Interviewer: The surface this antibody Fv covers is a hydrophobic patch, largely helical and rimmed with charges, on a bacterial anti-sigma factor antagonist.

The target is: MFEMKFAAEGGGLVAELSGRLDARSAPDFERDALAAADGLEGERGMLLDLSGLEYISSAGLRSILLLARRLSGSSGRVVLCGMAGVVKEVFDISGFDSFLPVASGRDEGLSLLSGRGA

The starting binder is: VH: QVQLVQSGAEVKKPGSSVKVSCKASGYTFSINNVNWVRQAPGQGLEYLGIIFPLIGYINYNEKFKGRVTITADKSTSTAYMELSSLRSEDTAVYYCAREVGRKSGKKSTEQVWGQGTMVTVSS VL: DVVMTQSPLSLPVTLGQPASISCRSSQSPYGYNTNKSLYWFQQRPGQSPRRLIYQVSNLDSGVPDRFSGSGSGTDFTLKISRVEAEDVGVYYCMQMDFLQYTFGQGTKLEIK

Computed backbone of the complex, before any changes:
Amino acid sequence: MFEMKFAAEGGGLVAELSGRLDARSAPDFERDALAAADGLEGERGMLLDLSGLEYISSAGLRSILLLARRLSGSSGRVVLCGMAGVVKEVFDISGFDSFLPVASGRDEGLSLLSGRGA
Amino acid sequence: QVQLVQSGAEVKKPGSSVKVSCKASGYTFSINNVNWVRQAPGQGLEYLGIIFPLIGYINYNEKFKGRVTITADKSTSTAYMELSSLRSEDTAVYYCAREVGRKSGKKSTEQVWGQGTMVTVSS
Amino acid sequence: DVVMTQSPLSLPVTLGQPASISCRSSQSPYGYNTNKSLYWFQQRPGQSPRRLIYQVSNLDSGVPDRFSGSGSGTDFTLKISRVEAEDVGVYYCMQMDFLQYTFGQGTKLEIK
Repeated sequence: MFEMKFAAEGGGLVAELSGRLDARSAPDFERDALAAADGLEGERGMLLDLSGLEYISSAGLRSILLLARRLSGSSGRVVLCGMAGVVKEVFDISGFDSFLPVASGRDEGLSLLSGRGA
Repeated sequence: QVQLVQSGAEVKKPGSSVKVSCKASGYTFSINNVNWVRQAPGQGLEYLGIIFPLIGYINYNEKFKGRVTITADKSTSTAYMELSSLRSEDTAVYYCAREVGRKSGKKSTEQVWGQGTMVTVSS
Repeated sequence: DVVMTQSPLSLPVTLGQPASISCRSSQSPYGYNTNKSLYWFQQRPGQSPRRLIYQVSNLDSGVPDRFSGSGSGTDFTLKISRVEAEDVGVYYCMQMDFLQYTFGQGTKLEIK
């Protein structure tokens, strides 16, 4: 089962992901994350906290890139944190840390959303 | 050990299309992304786009406004870049490039480039 | 639109002397650590480009340790501690901001 919860923190929006982000859940993630991103104004972004994810597939990876592209068009961005286990392994193999900011935790992630703590 | 071998040089007329191939050996093609870059004679480097074969995602440099099409064939470990509506300013060497040795722990060993494909566009 | 400005554009150097190339970005990658978004490439005469340095300061495999990279924010530097004949070529910086890659104009290194 996939779940996503939003919280407003500091200068941005935190999305907490849990369960499995795969071909079945990716469309729901995209819809809900893009809708939340459309509600952001200015240069605000979204921190994806992946600490609750147990699994991510190629469809899941693709959905995160689509969100990041959408936000970059409005000067927003996506920051990632909390990857562990097999999820971290998939991210490392894919090379996503070359393309998306990866933070050690929420505090660093929120700093990266502002563009000042980088 | 890892090689990217590109198709041979081409001479084209304005308004036509060219398709450059880039065949990988030595590594599983679907794991690593493939970038396309060009260089006009005596000029610098210019990014065209990237394909992520593992996730089926492609990104293009918007400067080319739909003239570039990037594809991949996993069964032959070959990436393709097609440029349509050719103009004289598209005369360039076209390169493919990718990272090699990517694995868990974020260590990358090197980036590998193809030998380049000269495309000449002239009347 | 990011603009990468290299200085100098032409760099004649005496063998065995140091060389330094500057690269400035018109804007920092938003939300990215700038120490992870800047790359250096070398292109020797008649050859394909070659990545020298990834993520500001990390040497690529097989690159001699006389090369080093540094910088942060929008200002970055490539250094060669002692120039050798094989170092002749054009050097490019590149910034990656998400999937947007922008190269500098290049710096031609020549032996005096």

How do they meet?

Designer: VH CDR-H2 and VL CDR-L3 cover target L65, F96 and F99, while CDR-H3 and CDR-L1 reach the rim. Binder residues carry VH or VL, and numbering is sequential along each chain. All structures and effects on binding come from computation, not experiment. Each candidate is compared with the reference, the best design so far.

Interviewer: What happens with VH S104G and G105P in CDR-H3?

Designer: The pair is predicted to be deleterious. In the reference, VH S104 rests against target E89, and the VH G105 backbone hydrogen-bonds to target D92. Proline restricts the backbone and lacks an amide hydrogen, which may disturb this arrangement, but the candidate cannot be placed reliably.

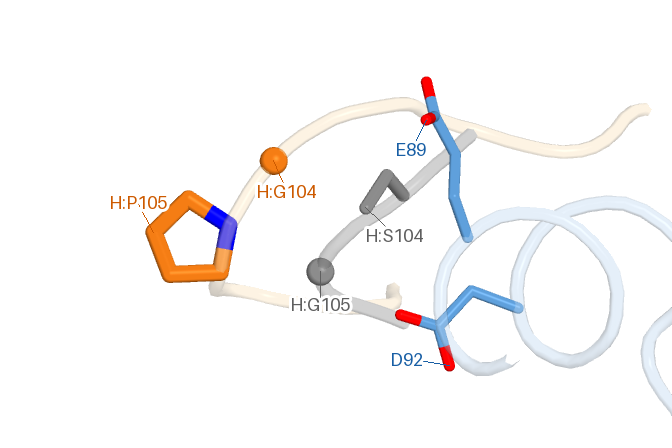
VH S104G and G105P are overlaid on the reference pose near target E89 and D92, with old side chains gray, new ones orange and target residues blue. Here and below, any dashes link polar atoms that lie close in one sampled model; the discussion ignores those that don't recur across predictions.

Interviewer: And VH R102A with K106R?

Designer: That scores far below the reference. VH R102 forms a salt bridge with target D97, bonds to the D92 backbone and lies against I93 and G95, whereas VH K106 has no steady contact. Removing arginine's reach and charge is the likelier cause, though no dependable structure confirms it.

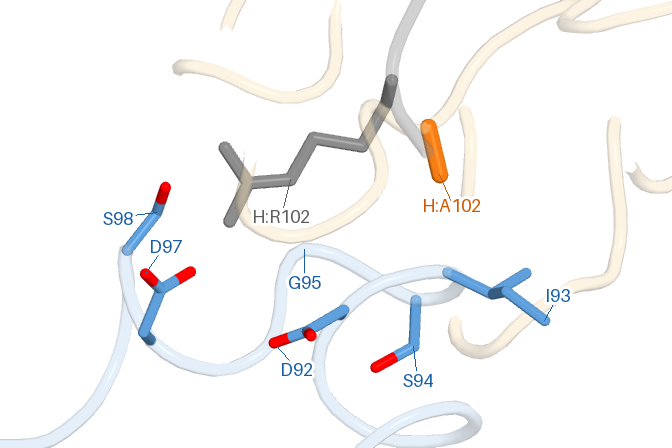
VH R102A is shown with target D92, I93, G95 and D97.

Interviewer: What about VH Y57M with R102Y?

Designer: Together they are predicted to be neutral. VH Y102 keeps contact with target I93 but loses the salt bridge. In CDR-H2, VH M57 retains target L65 and trades L66 for R69, which also gains a bond to the VH I58 backbone. The arginine seems replaceable here, perhaps through compensation.

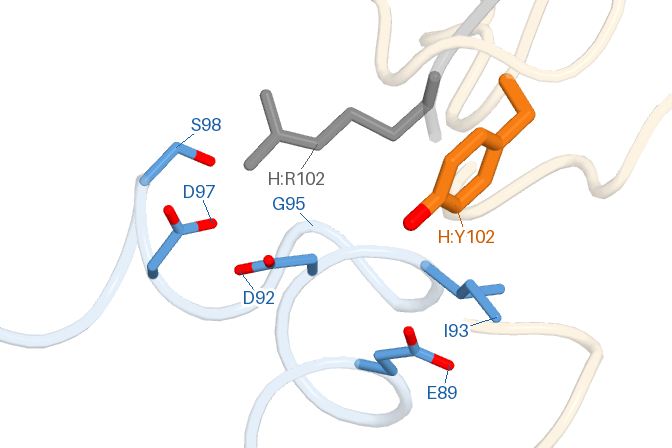
VH R102Y appears beside target D92, I93 and D97.

Interviewer: How does VH I55S with VL Y30W fare?

Designer: It is expected to be a much weaker binder, and its placement is uncertain. VH I55 nestles among target S58, L61, R62, L65 and F96, a largely nonpolar site that serine probably fills poorly. Tryptophan could also forfeit the bond from VL Y30 to the target E43 backbone.

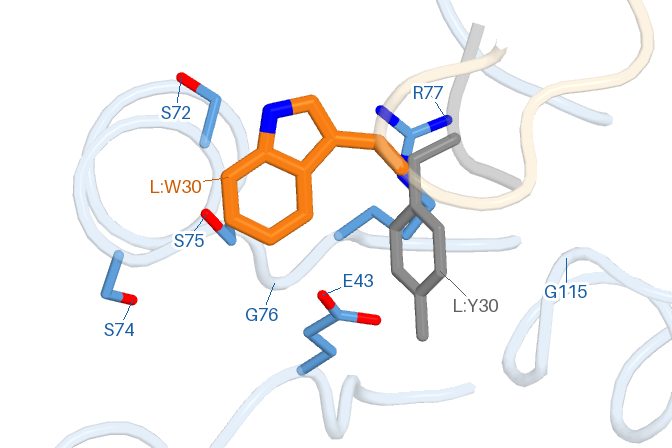
VL Y30W is overlaid on the reference pose near target E43, S75, G76 and R77.

Interviewer: Suppose VH F52L and E110V come with VL Y30S and G31D.

Designer: The candidate scores level with the reference. VH L52 meets target F99 as phenylalanine does, and neither residue at VH 110 makes steady contact. VL S30 loses tyrosine's bond to target E43 and only grazes R77, while VL D31 brushes R116. That CDR-L1 tyrosine therefore looks dispensable.

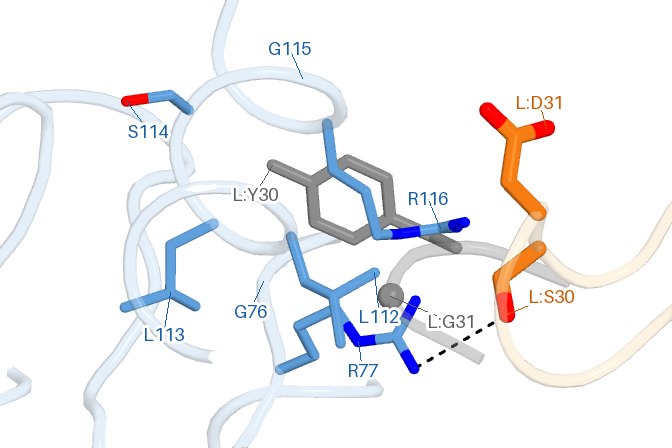
VL Y30S and G31D are shown near target G76, R77 and R116.

Interviewer: What of VH K103V with VL M96E?

Designer: This one scores below the reference and yields no trustworthy pose. VH K103 only skims the target, but VL M96, in CDR-L3, lies against target F99. Burying a carboxylate beside that ring is plausibly costly.

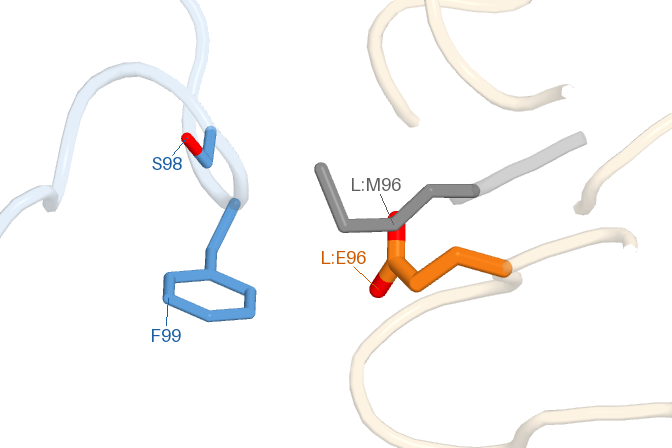
VL M96E appears with target S98 and F99.

Interviewer: And VH K103I with VL Y30S, Y32S and N33W?

Designer: The set is predicted to be neutral, so the starting design remains the reference. VH I103 makes no lasting contact. The serines surrender most of the tyrosines' contacts, including those of VL Y32 with target F99, L100 and P101. VL W33 settles against target R77, possibly offsetting the loss.

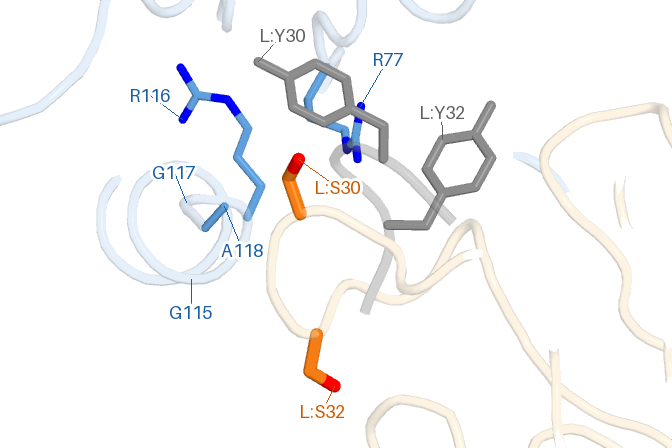
VL Y32S and Y30S are shown near target R77 and G115, with the old binder overlaid on the new pose.

Interviewer: What do VH Y57L and I58E do?

Designer: They are predicted to be beneficial, and both enter the reference. Leucine preserves tyrosine's hydrophobic contacts with target L65 and L66. VH 58, previously unengaged, now bonds to target R69 through its backbone. Glutamate may suit that positive neighborhood, but isoleucine makes the same bond in an earlier neutral candidate, so the bond alone hardly explains the gain.

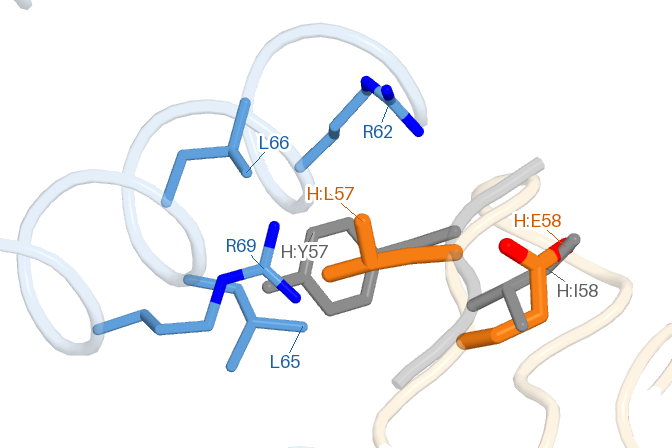
VH Y57L and I58E appear with target R62, L65, L66 and R69.

Interviewer: How about VH I31V, G56L and R102H with VL M96S?

Designer: A much weaker binder is expected, with no reliable pose. In the reference, VH I31 and G56 make only glancing contacts, VH R102 bonds backbone to backbone with target D92 and I93, and VL M96 covers target S98 and F99. Lost nonpolar contact, an altered CDR-H3 or crowding where leucine replaces glycine could each contribute.

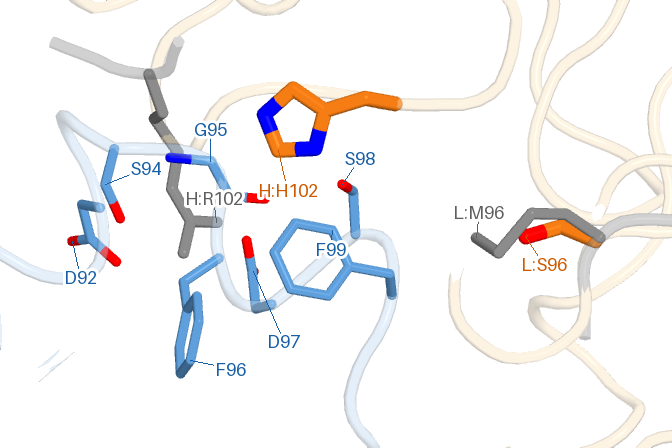
VH R102H and VL M96S are overlaid on the reference pose near target D92, D97, S98 and F99.

Interviewer: And VH I55V with VL P29R, Y32S and N33Y?

Designer: That candidate scores above the reference and replaces it. VH V55 keeps target S58 and R62 and exchanges L65 for L61 and F96, suggesting that a smaller branched hydrophobe fits well. VL S32 gives up tyrosine's bonds to the target backbone and meets G117, while VL Y33 takes over target P101. VL R29 just reaches target S75. No single substitution can claim the gain.

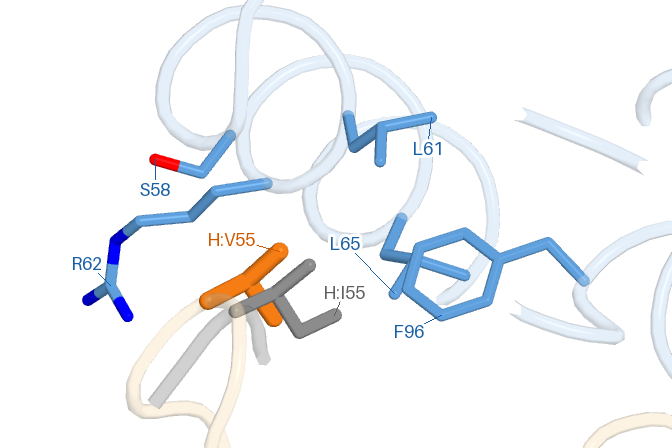
VH I55V is shown among target S58, L61, R62, L65 and F96.

Interviewer: What follows from VH V34I with F52L?

Designer: It is expected to be a stronger binder, and both substitutions carry forward. VH 34, in CDR-H1, has no steady target contact before or after. VH L52 keeps target F96 and F99, and VH L54 gains contact with F96. The loops may settle more snugly, though VH F52L also occurs in a neutral candidate and may not be responsible.

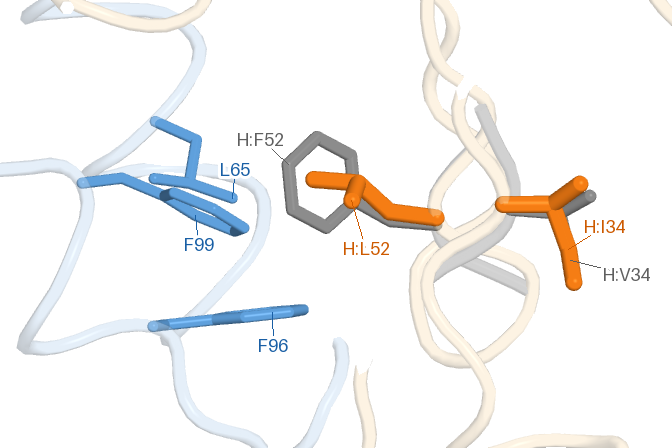
VH F52L and V34I appear with target L65, F96 and F99.

Interviewer: What about VL G31D with M96I?

Designer: The predicted effect is neutral, so neither is kept. Unlike glycine, VL D31 forms a salt bridge with target R77, and VL I96 maintains nonpolar contact with target F99. However, VH N33, I50 and L54 lose contacts with the target's F96 and F99 patch, perhaps cancelling the gain at the rim.

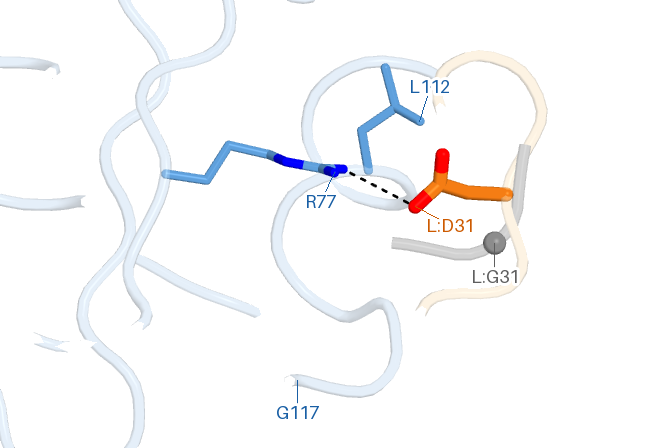
VL G31D is shown with target R77, L112 and G117.

Interviewer: And if VL G31D is paired with Y30D?

Designer: It scores about the same as the reference, which stays. The salt bridge from VL D31 to target R77 returns, but VL D30 loses tyrosine's contact with that arginine, and VH I50 leaves target F99. Again, rim contacts seem to be traded for central ones.

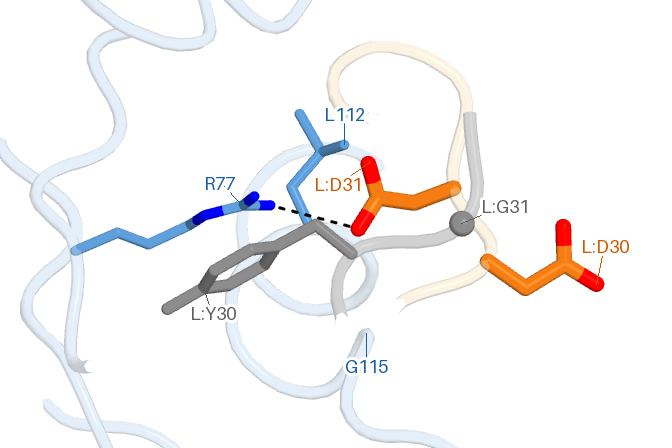
VL Y30D and G31D appear near target R77, L112 and G115, with the old binder overlaid on the new pose.

Interviewer: How does VH V55H with VL S32V compare?

Designer: It is predicted to be strongly deleterious. VH H55 hydrogen-bonds to target S58 but loses valine's contacts with R62 and F96, and the binder shifts, bringing VH L57 onto those residues. VL V32 loses serine's contact with target A118. Histidine is probably too bulky and polar for its site, although its effect is not isolated.

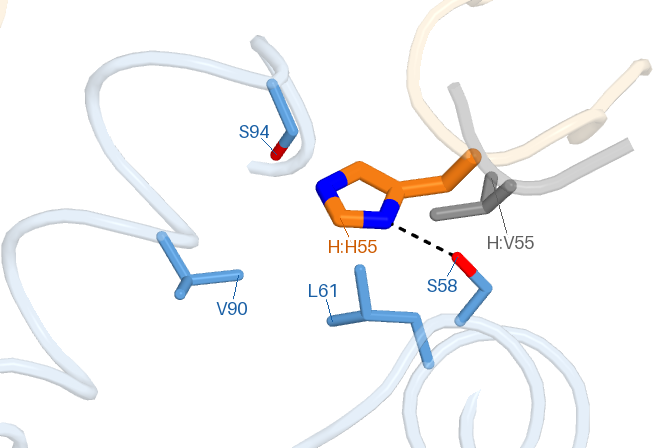
VH V55H is shown with target S58, L61 and S94, with the old binder overlaid on the new pose.

Interviewer: Which design comes out best?

Designer: The one carrying VH V34I, F52L, I55V, Y57L and I58E with VL P29R, Y32S and N33Y. It scores far above the start, with a confidently predicted interface.

Its sequence is: VH: QVQLVQSGAEVKKPGSSVKVSCKASGYTFSINNINWVRQAPGQGLEYLGIILPLVGLENYNEKFKGRVTITADKSTSTAYMELSSLRSEDTAVYYCAREVGRKSGKKSTEQVWGQGTMVTVSS VL: DVVMTQSPLSLPVTLGQPASISCRSSQSRYGSYTNKSLYWFQQRPGQSPRRLIYQVSNLDSGVPDRFSGSGSGTDFTLKISRVEAEDVGVYYCMQMDFLQYTFGQGTKLEIK

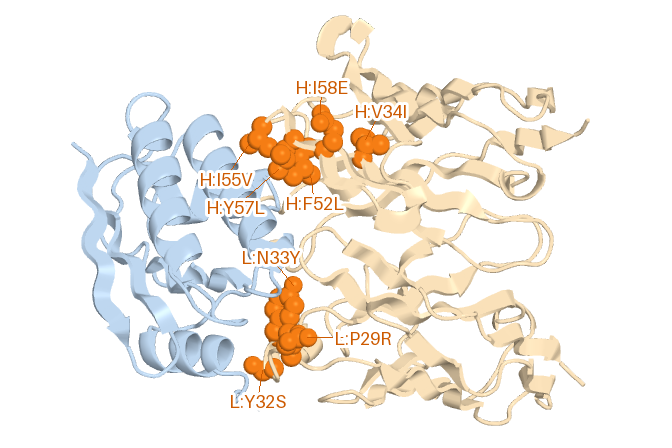
The whole final complex shows the target in pale blue and the binder in pale orange, with side chains that differ from the start as orange spheres.

Interviewer: So what does this target want from a binder?

Designer: The predictions favor aliphatic side chains at VH 52, 54, 55 and 57 over target L61, L65, F96 and F99. VH I50 and VL M96 and L99 add nonpolar cover for target F99, and VL F98 lies against target L65 and L100. Around this core, the CDR-H2 backbone bonds to target R62 and R69, and VH R102 pairs with target D92 and D97. CDR-L1 tolerates more variety, though its added salt bridge to target R77 brings no net predicted gain.

Because the substitutions come in groups, the cautions are inferences: avoid polar residues at VH 55 and VL 96, alanine or histidine at VH 102, and a glycine-proline pair at VH 104 and 105.